# Designing a nanobody against a bacterial nuclear transport factor 2 family protein

The target is a nuclear transport factor 2 family protein from bacteria.

Target sequence: MMQSNKEIAVSFLKDVSSGNVFEAYEKYASIEFKHHNLYYKGDLISLRNGMYESQQNFPHKILEVKQIIAEGDTVMTHSHVKLKQDDLGFILAHIFKIKDGKIIELWDFGQVIIENSPNENGPF

Starting nanobody, numbered sequentially along the chain: QVQLQESGGGSVQAGGSLRLSCVASGSVSGIYKMDWYRQAPGKQRELVAGITSDGSINYGDFVKGRFTISRDNAKNTVYLQMDSLKPEDTAVYYCAALVVLRPFADRWYWGHGTQVTVSS

Structure prediction before any mutation:
Amino acid sequence: MMQSNKEIAVSFLKDVSSGNVFEAYEKYASIEFKHHNLYYKGDLISLRNGMYESQQNFPHKILEVKQIIAEGDTVMTHSHVKLKQDDLGFILAHIFKIKDGKIIELWDFGQVIIENSPNENGPF
Amino acid sequence: QVQLQESGGGSVQAGGSLRLSCVASGSVSGIYKMDWYRQAPGKQRELVAGITSDGSINYGDFVKGRFTISRDNAKNTVYLQMDSLKPEDTAVYYCAALVVLRPFADRWYWGHGTQVTVSS
């Protein structure tokens, strides 16, 4: 059974945001995995443990992928993420490099969604 | 980077009161919650009280109404009013802050602690 690179990226994000962090990394992360989340050391285990701890801090995250594009080995996702049901949430983007069905590199960045933004177009 | 500075600790007789303060400085805009923990010698660190940015409050079971957490957002300060103190409240009290810059970029910061000693 083959998943597209887009499907891999979305499945990974849904698993890590729904409490299946260790399973997500086991299924989808390469042994060559490295990442660019600046709050953790750059290896797989450090980010996996950080995401696991974040799920303990916020076990009811809601993640909705709003846009996704792929070209070659690269997938970019654009998501709305809430730490709990009633939050305004965050704009969160990820860039994945995927080879042979496994994520080998991950970047992330985002914005806090603010009340009373002067931007009439909103966050999405 | 968030820095946390506790103050207000000291020695008091049983039945007395103390008020602890914790001032947060640095990149404070991402603070989601601020907690007080305590640790007595030979014991595990335990939650005393916490307050979230939206105002939700929780207390450790041993508090039983004796302590009150509050905050002053303008000063980035959280307070712990400790009344009816008992010798078993003797511990180092730590301020902690959970900072969330974005999902999966959340981190706890800890103060250096302030000693509370309650004499019988």

Every structure here is a prediction, and every outcome is inferred from those structures without any measurement.

## Trial 1: L101G

What happens when Leu101, in the binder's CDR3 loop, becomes glycine?

Result: L101G ranks far worse than the starting design, which remains the working design. Leu101 lies against the target's Tyr39, whereas the variant cannot be placed on the target with confidence. Glycine has no side chain to cover that ring and loosens the backbone, and either effect could be responsible.

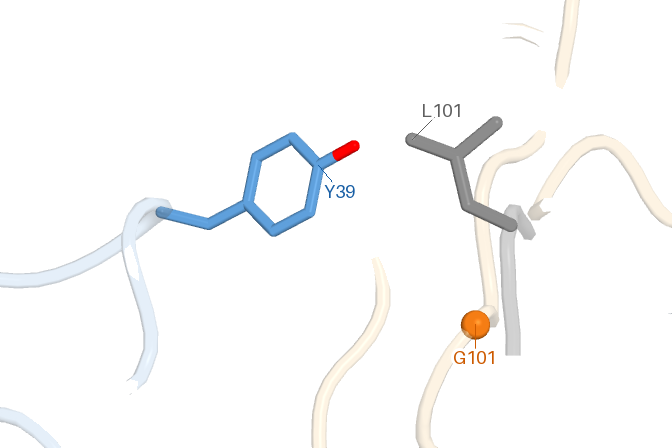
L101G beside the target's Tyr39, with the old side chain in gray, the new one in orange and target residues in blue. Here and below, any dashes link polar atoms that lie close in one sampled model; a bond that most other predictions lack is treated as absent in the text.

## Trial 2: D106E

How does the binder respond to a longer acid in place of Asp106 in CDR3?

Result: D106E ranks about level and is not kept. Aspartate hydrogen-bonds to the target's Ser54 and Asn57, with a backbone hydrogen bond to Tyr40. Glutamate retains the Ser54 bond and the packing against Ser54 and Phe58, which seems to suffice.

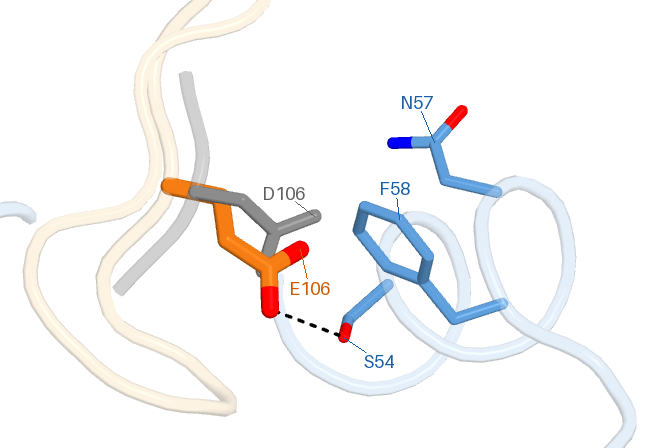
D106E with the target's Ser54, Asn57 and Phe58.

## Trial 3: P103L

What does leucine do in place of the binder's Pro103, in the middle of CDR3?

Result: The variant underperforms badly in silico and is dropped. Pro103 rests on a hydrophobic patch formed by the target's Val81, Leu83, Phe90 and Leu92. Leucine is hydrophobic too, yet no reliable pose emerges. It may reach too far for the space, or hold the loop's shape less well than proline's ring.

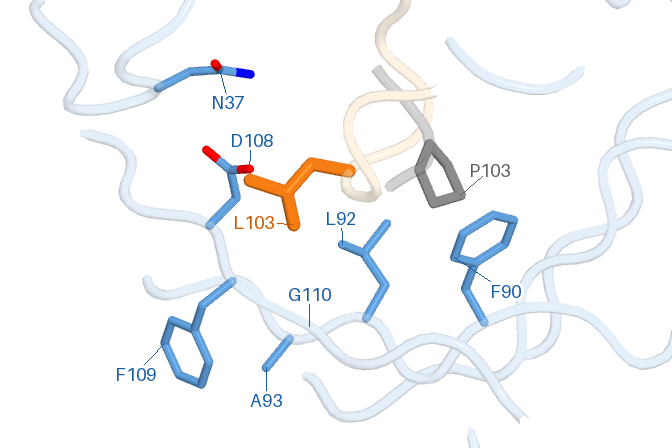
P103L overlaid on the earlier design's pose, near the target's Phe90, Leu92, Asp108 and Phe109.

## Trial 4: F104W

How does the binder fare with tryptophan replacing Phe104 in CDR3?

Result: F104W is expected to help, and it enters the working design. Both rings touch the target's Val16, Ser17, Met51 and Lys61. Tryptophan gives up Ser54 but reaches Leu63, Leu92 and His94, and hydrogen-bonds to Gln55. The larger ring probably fills this mostly hydrophobic pocket better, while its NH offers a donor that phenylalanine lacks.

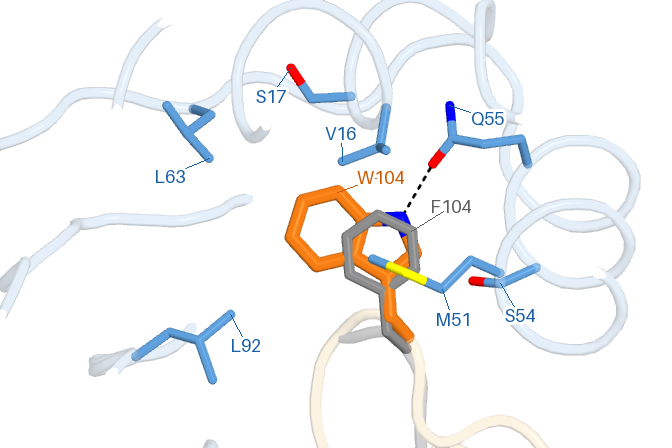
F104W among the target's Val16, Ser17, Met51, Gln55, Leu63 and Leu92.

## Trial 5: Y32F, A105G and D106S

What follows from trimming the binder's Tyr32 in CDR1 together with Ala105 and Asp106 in CDR3?

Result: This combination ranks far worse and is discarded. In the working design, Tyr32 touches the target's Phe58 and Leu83, Ala105 touches Tyr39, and Asp106 bonds to Tyr40, Ser54 and Asn57. The variant's placement is too uncertain to show which contacts survive, and no single substitution can be blamed.

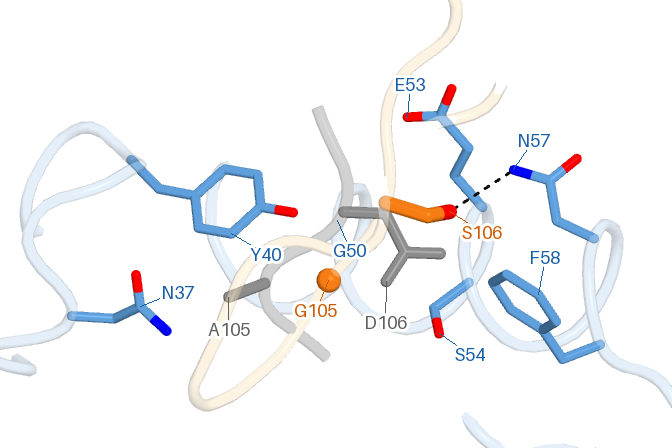
D106S and A105G near the target's Asn37, Tyr40, Ser54, Asn57 and Phe58.

## Trial 6: Y32W

What is the effect of a larger ring at the binder's position 32 in CDR1?

Result: Y32W is expected to make little difference, so tyrosine stays. Tryptophan covers the target's Phe58 and Leu83 as tyrosine does, and extends to Asp87. There appears to be room for it, but an extra contact need not bring an advantage.

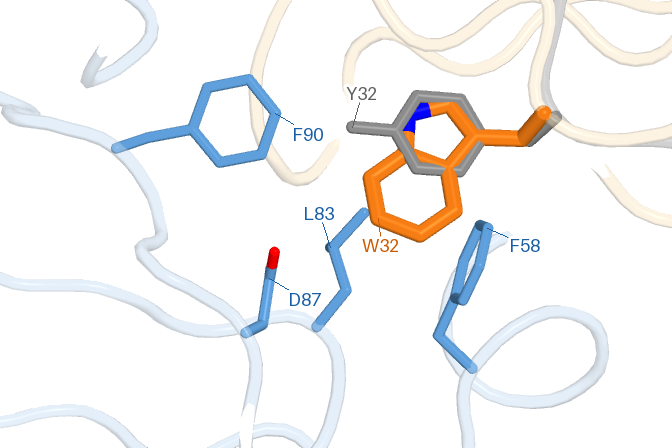
Y32W with the target's Phe58, Leu83, Asp87 and Phe90.

## Trial 7: P103V

How does valine compare with the binder's Pro103?

Result: The two rank about the same, and proline is retained. Valine keeps the target's Val81, Phe90 and Leu92 but loses Leu83. Its binder neighbors adjust, with the Trp104 backbone bond moving from the target's Asn37 to Tyr40. The ring is evidently dispensable here, which suggests that leucine's difficulty lies in its size or shape.

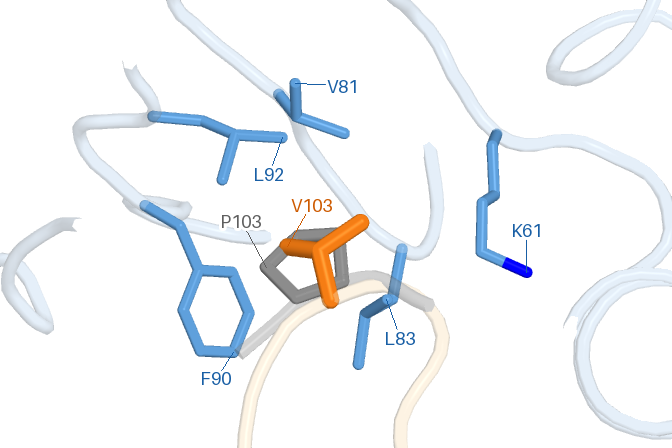
P103V with the target's Val81, Leu83, Phe90 and Leu92.

## Trial 8: L98Q, D106Y and W108N

What happens when the binder's Leu98, Asp106 and Trp108, on the flanks of CDR3, change together?

Result: These substitutions are expected to hurt greatly, and none is kept. Leu98 packs against the target's Asn57 and Phe58, but glutamine only grazes Phe58. The binder's Tyr106 trades aspartate's hydrogen bonds for one to the target's Glu53, while its Asn108 loses tryptophan's bond to that residue. Weaker coverage of the target helix around Asn57 is a plausible shared cause.

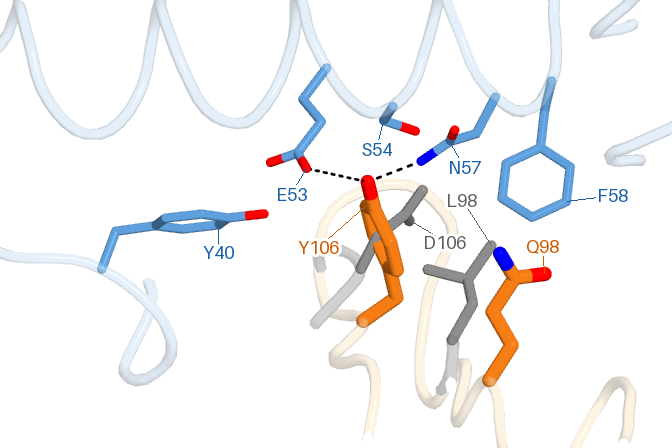
D106Y and L98Q with the target's Tyr40, Glu53, Ser54, Asn57 and Phe58.

## Trial 9: L101Y

What does an aromatic side chain do at the binder's position 101?

Result: L101Y outperforms the working design in silico and is carried forward. Tyrosine meets the same target residue as leucine, Tyr39, and the binder's Arg102 gains contact with the target's Phe90. A broad ring may cover Tyr39 better than leucine does, which would also fit the poor showing of glycine.

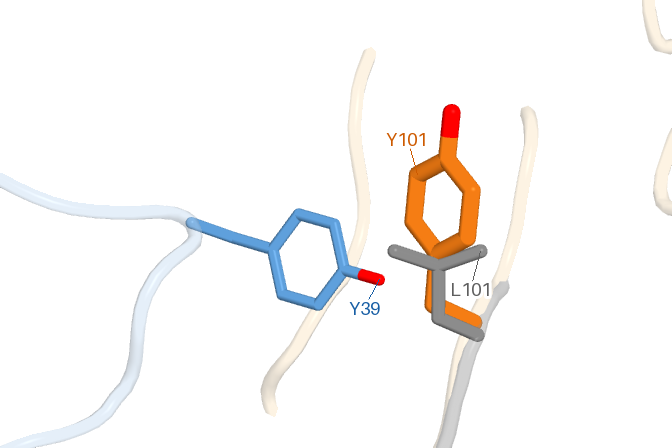
L101Y beside the target's Tyr39.

## Trial 10: Y32H, L98E and Y101L

How does the binder fare with histidine at 32, glutamate at 98 and leucine restored at 101?

Result: The variant ranks far worse and is set aside. The binder's His32 touches the target's Asn57 and Phe58 but no longer Leu83. Its Glu98 loses leucine's packing and sits near the target's Glu53, where like charges probably repel. Leu101 still meets the target's Tyr39 but undoes the previous gain, so the charge need not explain the whole drop.

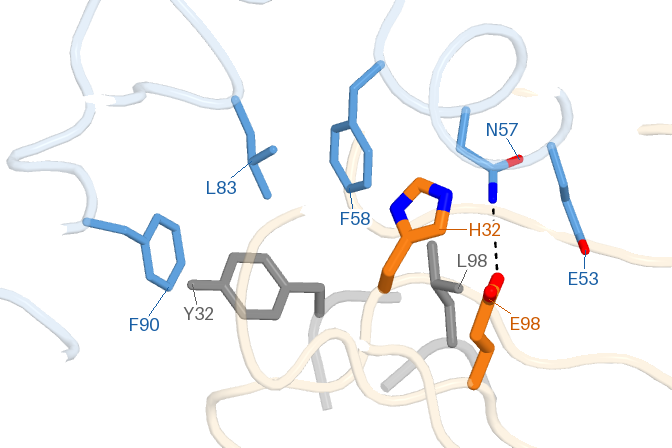
Y32H and L98E with the target's Glu53, Asn57, Phe58 and Leu83.

## Trial 11: P103I

What about isoleucine in place of the binder's Pro103?

Result: P103I is expected to hurt, so proline stays. Isoleucine touches the same target residues as proline, so its own contacts do not explain the outcome. Nearby, the binder's Trp104 loses its bond to the target's Gln55, and Arg102 leaves Leu92 and Phe109, though valine also costs those Arg102 contacts. Taken with leucine and valine, this suggests a site suited to compact side chains.

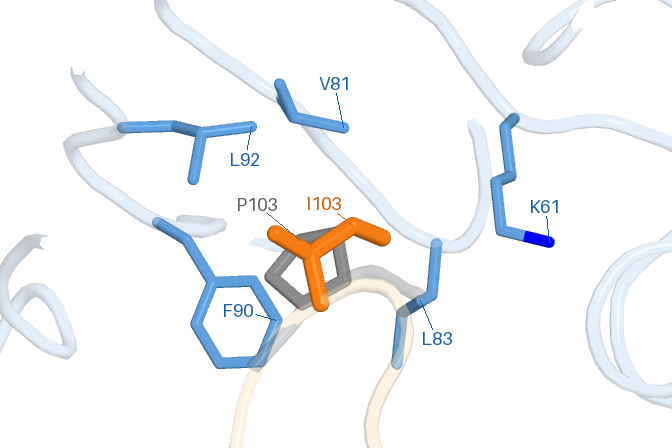
P103I with the target's Val81, Leu83, Phe90 and Leu92.

## Trial 12: L98N, V100A and Y101F

What comes of changing the binder's Leu98, Val100 and Tyr101 in CDR3 at once?

Result: In silico the combination underperforms by a wide margin, and it is dropped. Leu98 and Val100 normally share the target's Phe58, with Val100 also touching Leu83, while Tyr101 meets Tyr39. The variant has no dependable pose. Less hydrophobic cover on Phe58 is a possible cause, but the substitutions cannot be separated here.

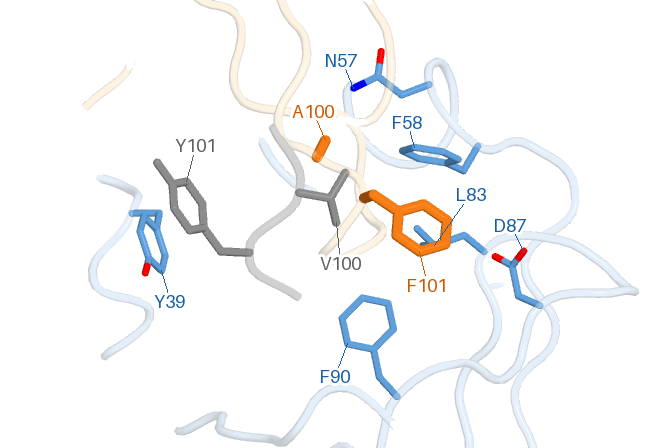
Y101F and V100A overlaid on the earlier design's pose, near the target's Tyr39, Phe58, Leu83 and Phe90.

## Trial 13: D106K

What does reversing the charge at the binder's position 106 do?

Result: D106K ranks worse, and aspartate remains. Lysine forms a salt bridge with the target's Glu53 but gives up the bonds to Tyr40, Ser54 and Asn57. The binder's Trp104 also loses the target's Gln55 and Lys61. Since glutamate holds on to Ser54 and is tolerated, staying engaged there may matter more than pairing with Glu53.

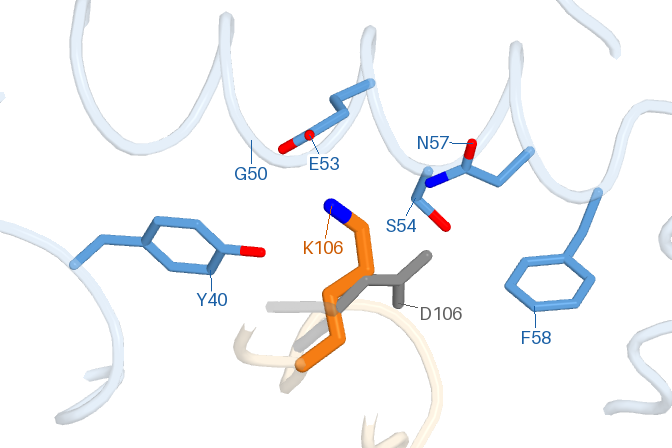
D106K with the target's Tyr40, Glu53, Ser54, Asn57 and Phe58.

## Trial 14: L98N

How does asparagine at the binder's position 98 fare on its own?

Result: L98N underperforms in silico and is not adopted. Asparagine loses the target's Phe58 and only brushes Asn57, while the binder's Val100 slips off the target's Leu83. A polar amide is probably a poor substitute for leucine against an aromatic ring. This fits the other polar replacements at 98, though each came with further substitutions.

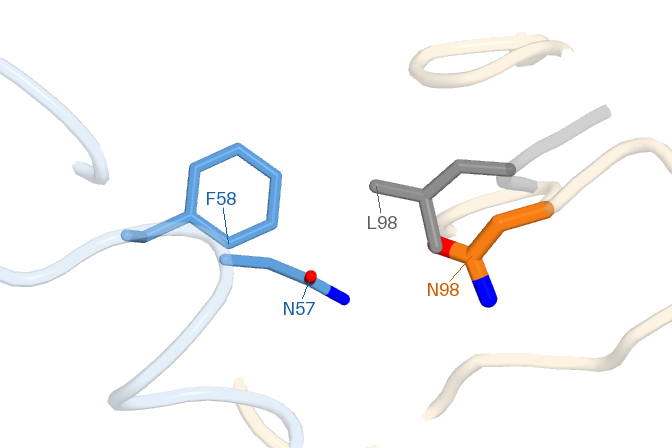
L98N with the target's Asn57 and Phe58.

## Trial 15: W108L

What happens when the binder's Trp108, late in CDR3, becomes leucine?

Result: The ranking hardly moves, and tryptophan stays. Trp108 hydrogen-bonds to the target's Asn57 in the working design, whereas leucine makes no lasting contact. That bond appears to contribute little.

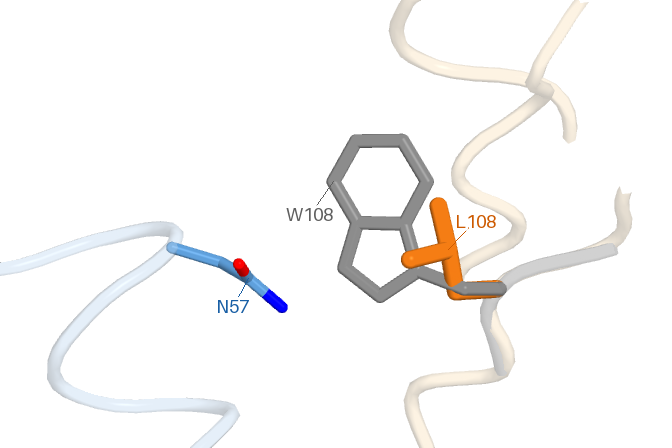
W108L beside the target's Asn57.

## Trial 16: Y32W, S56E and R102M

How do substitutions in the binder's CDR1, CDR2 and CDR3 behave together?

Result: This variant ranks better and becomes the working design. The binder's Trp32 adds the target's Lys84 and Asp87 to Phe58 and Leu83. Where the binder's Ser56 made no stable contact, Glu56 forms a salt bridge with the target's Lys84, despite lying near the like-charged Asp86. The binder's Met102 still touches the target's Asp108 and Phe109, but loses arginine's salt bridge to Asp108 and its packing on Phe90 and Leu92.

The new charge pair may help, but no substitution can take the credit alone. Y32W by itself is neutral in an earlier design, and the other two are never separated.

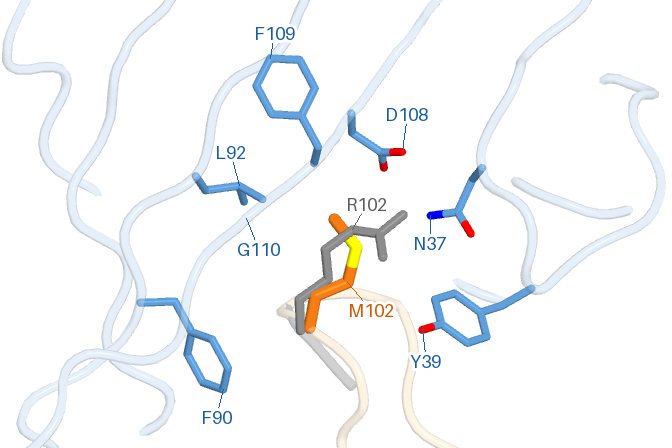
R102M with the target's Tyr39, Phe90, Leu92, Asp108 and Phe109.

## Trial 17: D54Y, Y101R and P103I

What follows from replacing the binder's Asp54 in CDR2 along with Tyr101 and Pro103 in CDR3?

Result: The set is expected to hurt and is left behind. The binder's Tyr54 touches the target's Lys84 but cannot keep aspartate's salt bridge. Its Arg101 still meets the target's Tyr39, and Ile103 adds Leu83 as the neighboring Met102 shifts away from the target's Asp108 and Phe109. P103I ranks worse alone in an earlier design, so the lost salt bridge is only one possible cause.

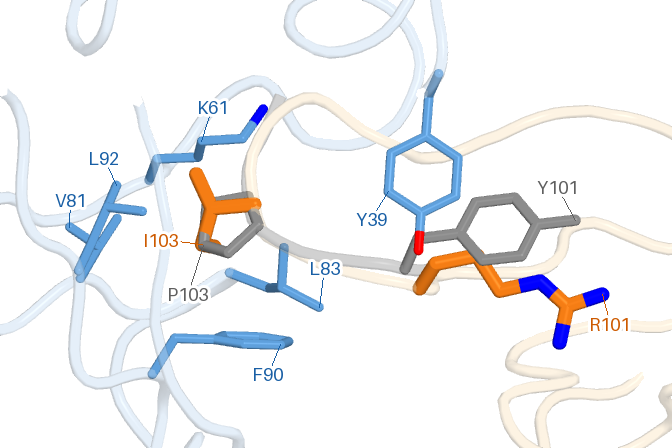
P103I and Y101R with the target's Tyr39, Val81, Leu83, Phe90 and Leu92.

## Trial 18: P103M, W104L and W108Y

How does the binder respond to replacing Pro103, Trp104 and Trp108 in CDR3?

Result: The variant ranks far worse, leaving the working design unchanged. No trustworthy pose is found. Methionine puts a long chain where proline meets the target's Val81, Phe90 and Leu92, and leucine removes the ring that fills the pocket and bonds to Gln55. These seem likelier causes than W108Y, since that position tolerates leucine, but none is isolated.

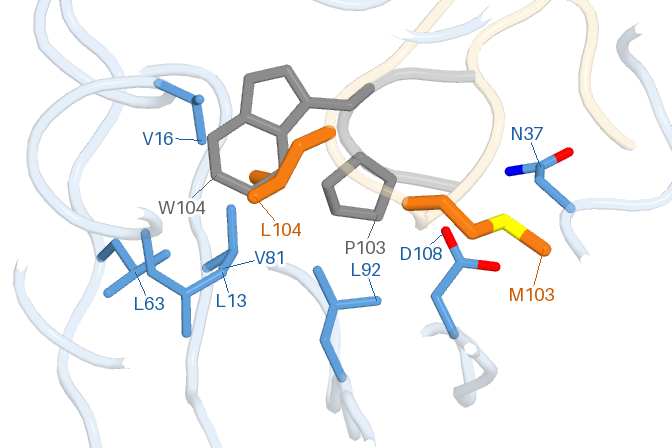
W104L and P103M overlaid on the earlier design's pose, near the target's Val16, Leu63, Val81 and Leu92.

## The final design

The best design overall comes from trial 16 and carries Y32W, S56E, L101Y, R102M and F104W. It ranks far better than the start, and its interface is predicted with confidence.

Final sequence: QVQLQESGGGSVQAGGSLRLSCVASGSVSGIWKMDWYRQAPGKQRELVAGITSDGEINYGDFVKGRFTISRDNAKNTVYLQMDSLKPEDTAVYYCAALVVYMPWADRWYWGHGTQVTVSS

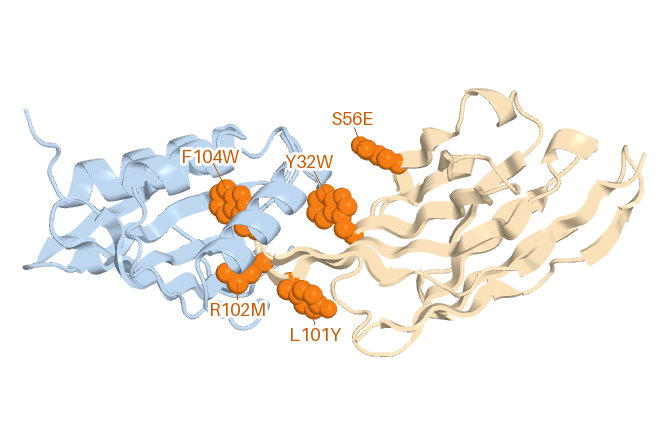
The final complex, with the target in pale blue, the binder in pale orange and the side chains that differ from the start as orange spheres.

## What this target wants from a binder

The predictions favor an interface carried mainly by CDR3. At binder position 104 they prefer tryptophan, which fills the pocket lined by the target's Val16, Met51, Leu63 and Leu92 and bonds to Gln55. Binder position 103 suits compact proline or valine against the target's Val81, Phe90 and Leu92, and position 101 does best with tyrosine against the target's Tyr39.

Around this core, they favor binder Leu98 against the target's Phe58, and an acid at binder position 106 that bonds to the target's Ser54. Either tyrosine or tryptophan serves at binder position 32. The best design also has Val100 on the target's Phe58 and acids at 54 and 56 paired with the target's Lys84, though none of these is tested alone. The binder's Arg102 and Trp108 appear replaceable.

On the binder, the predictions argue against glycine at 101, longer side chains at 103, polar or acidic residues at 98, and lysine at 106.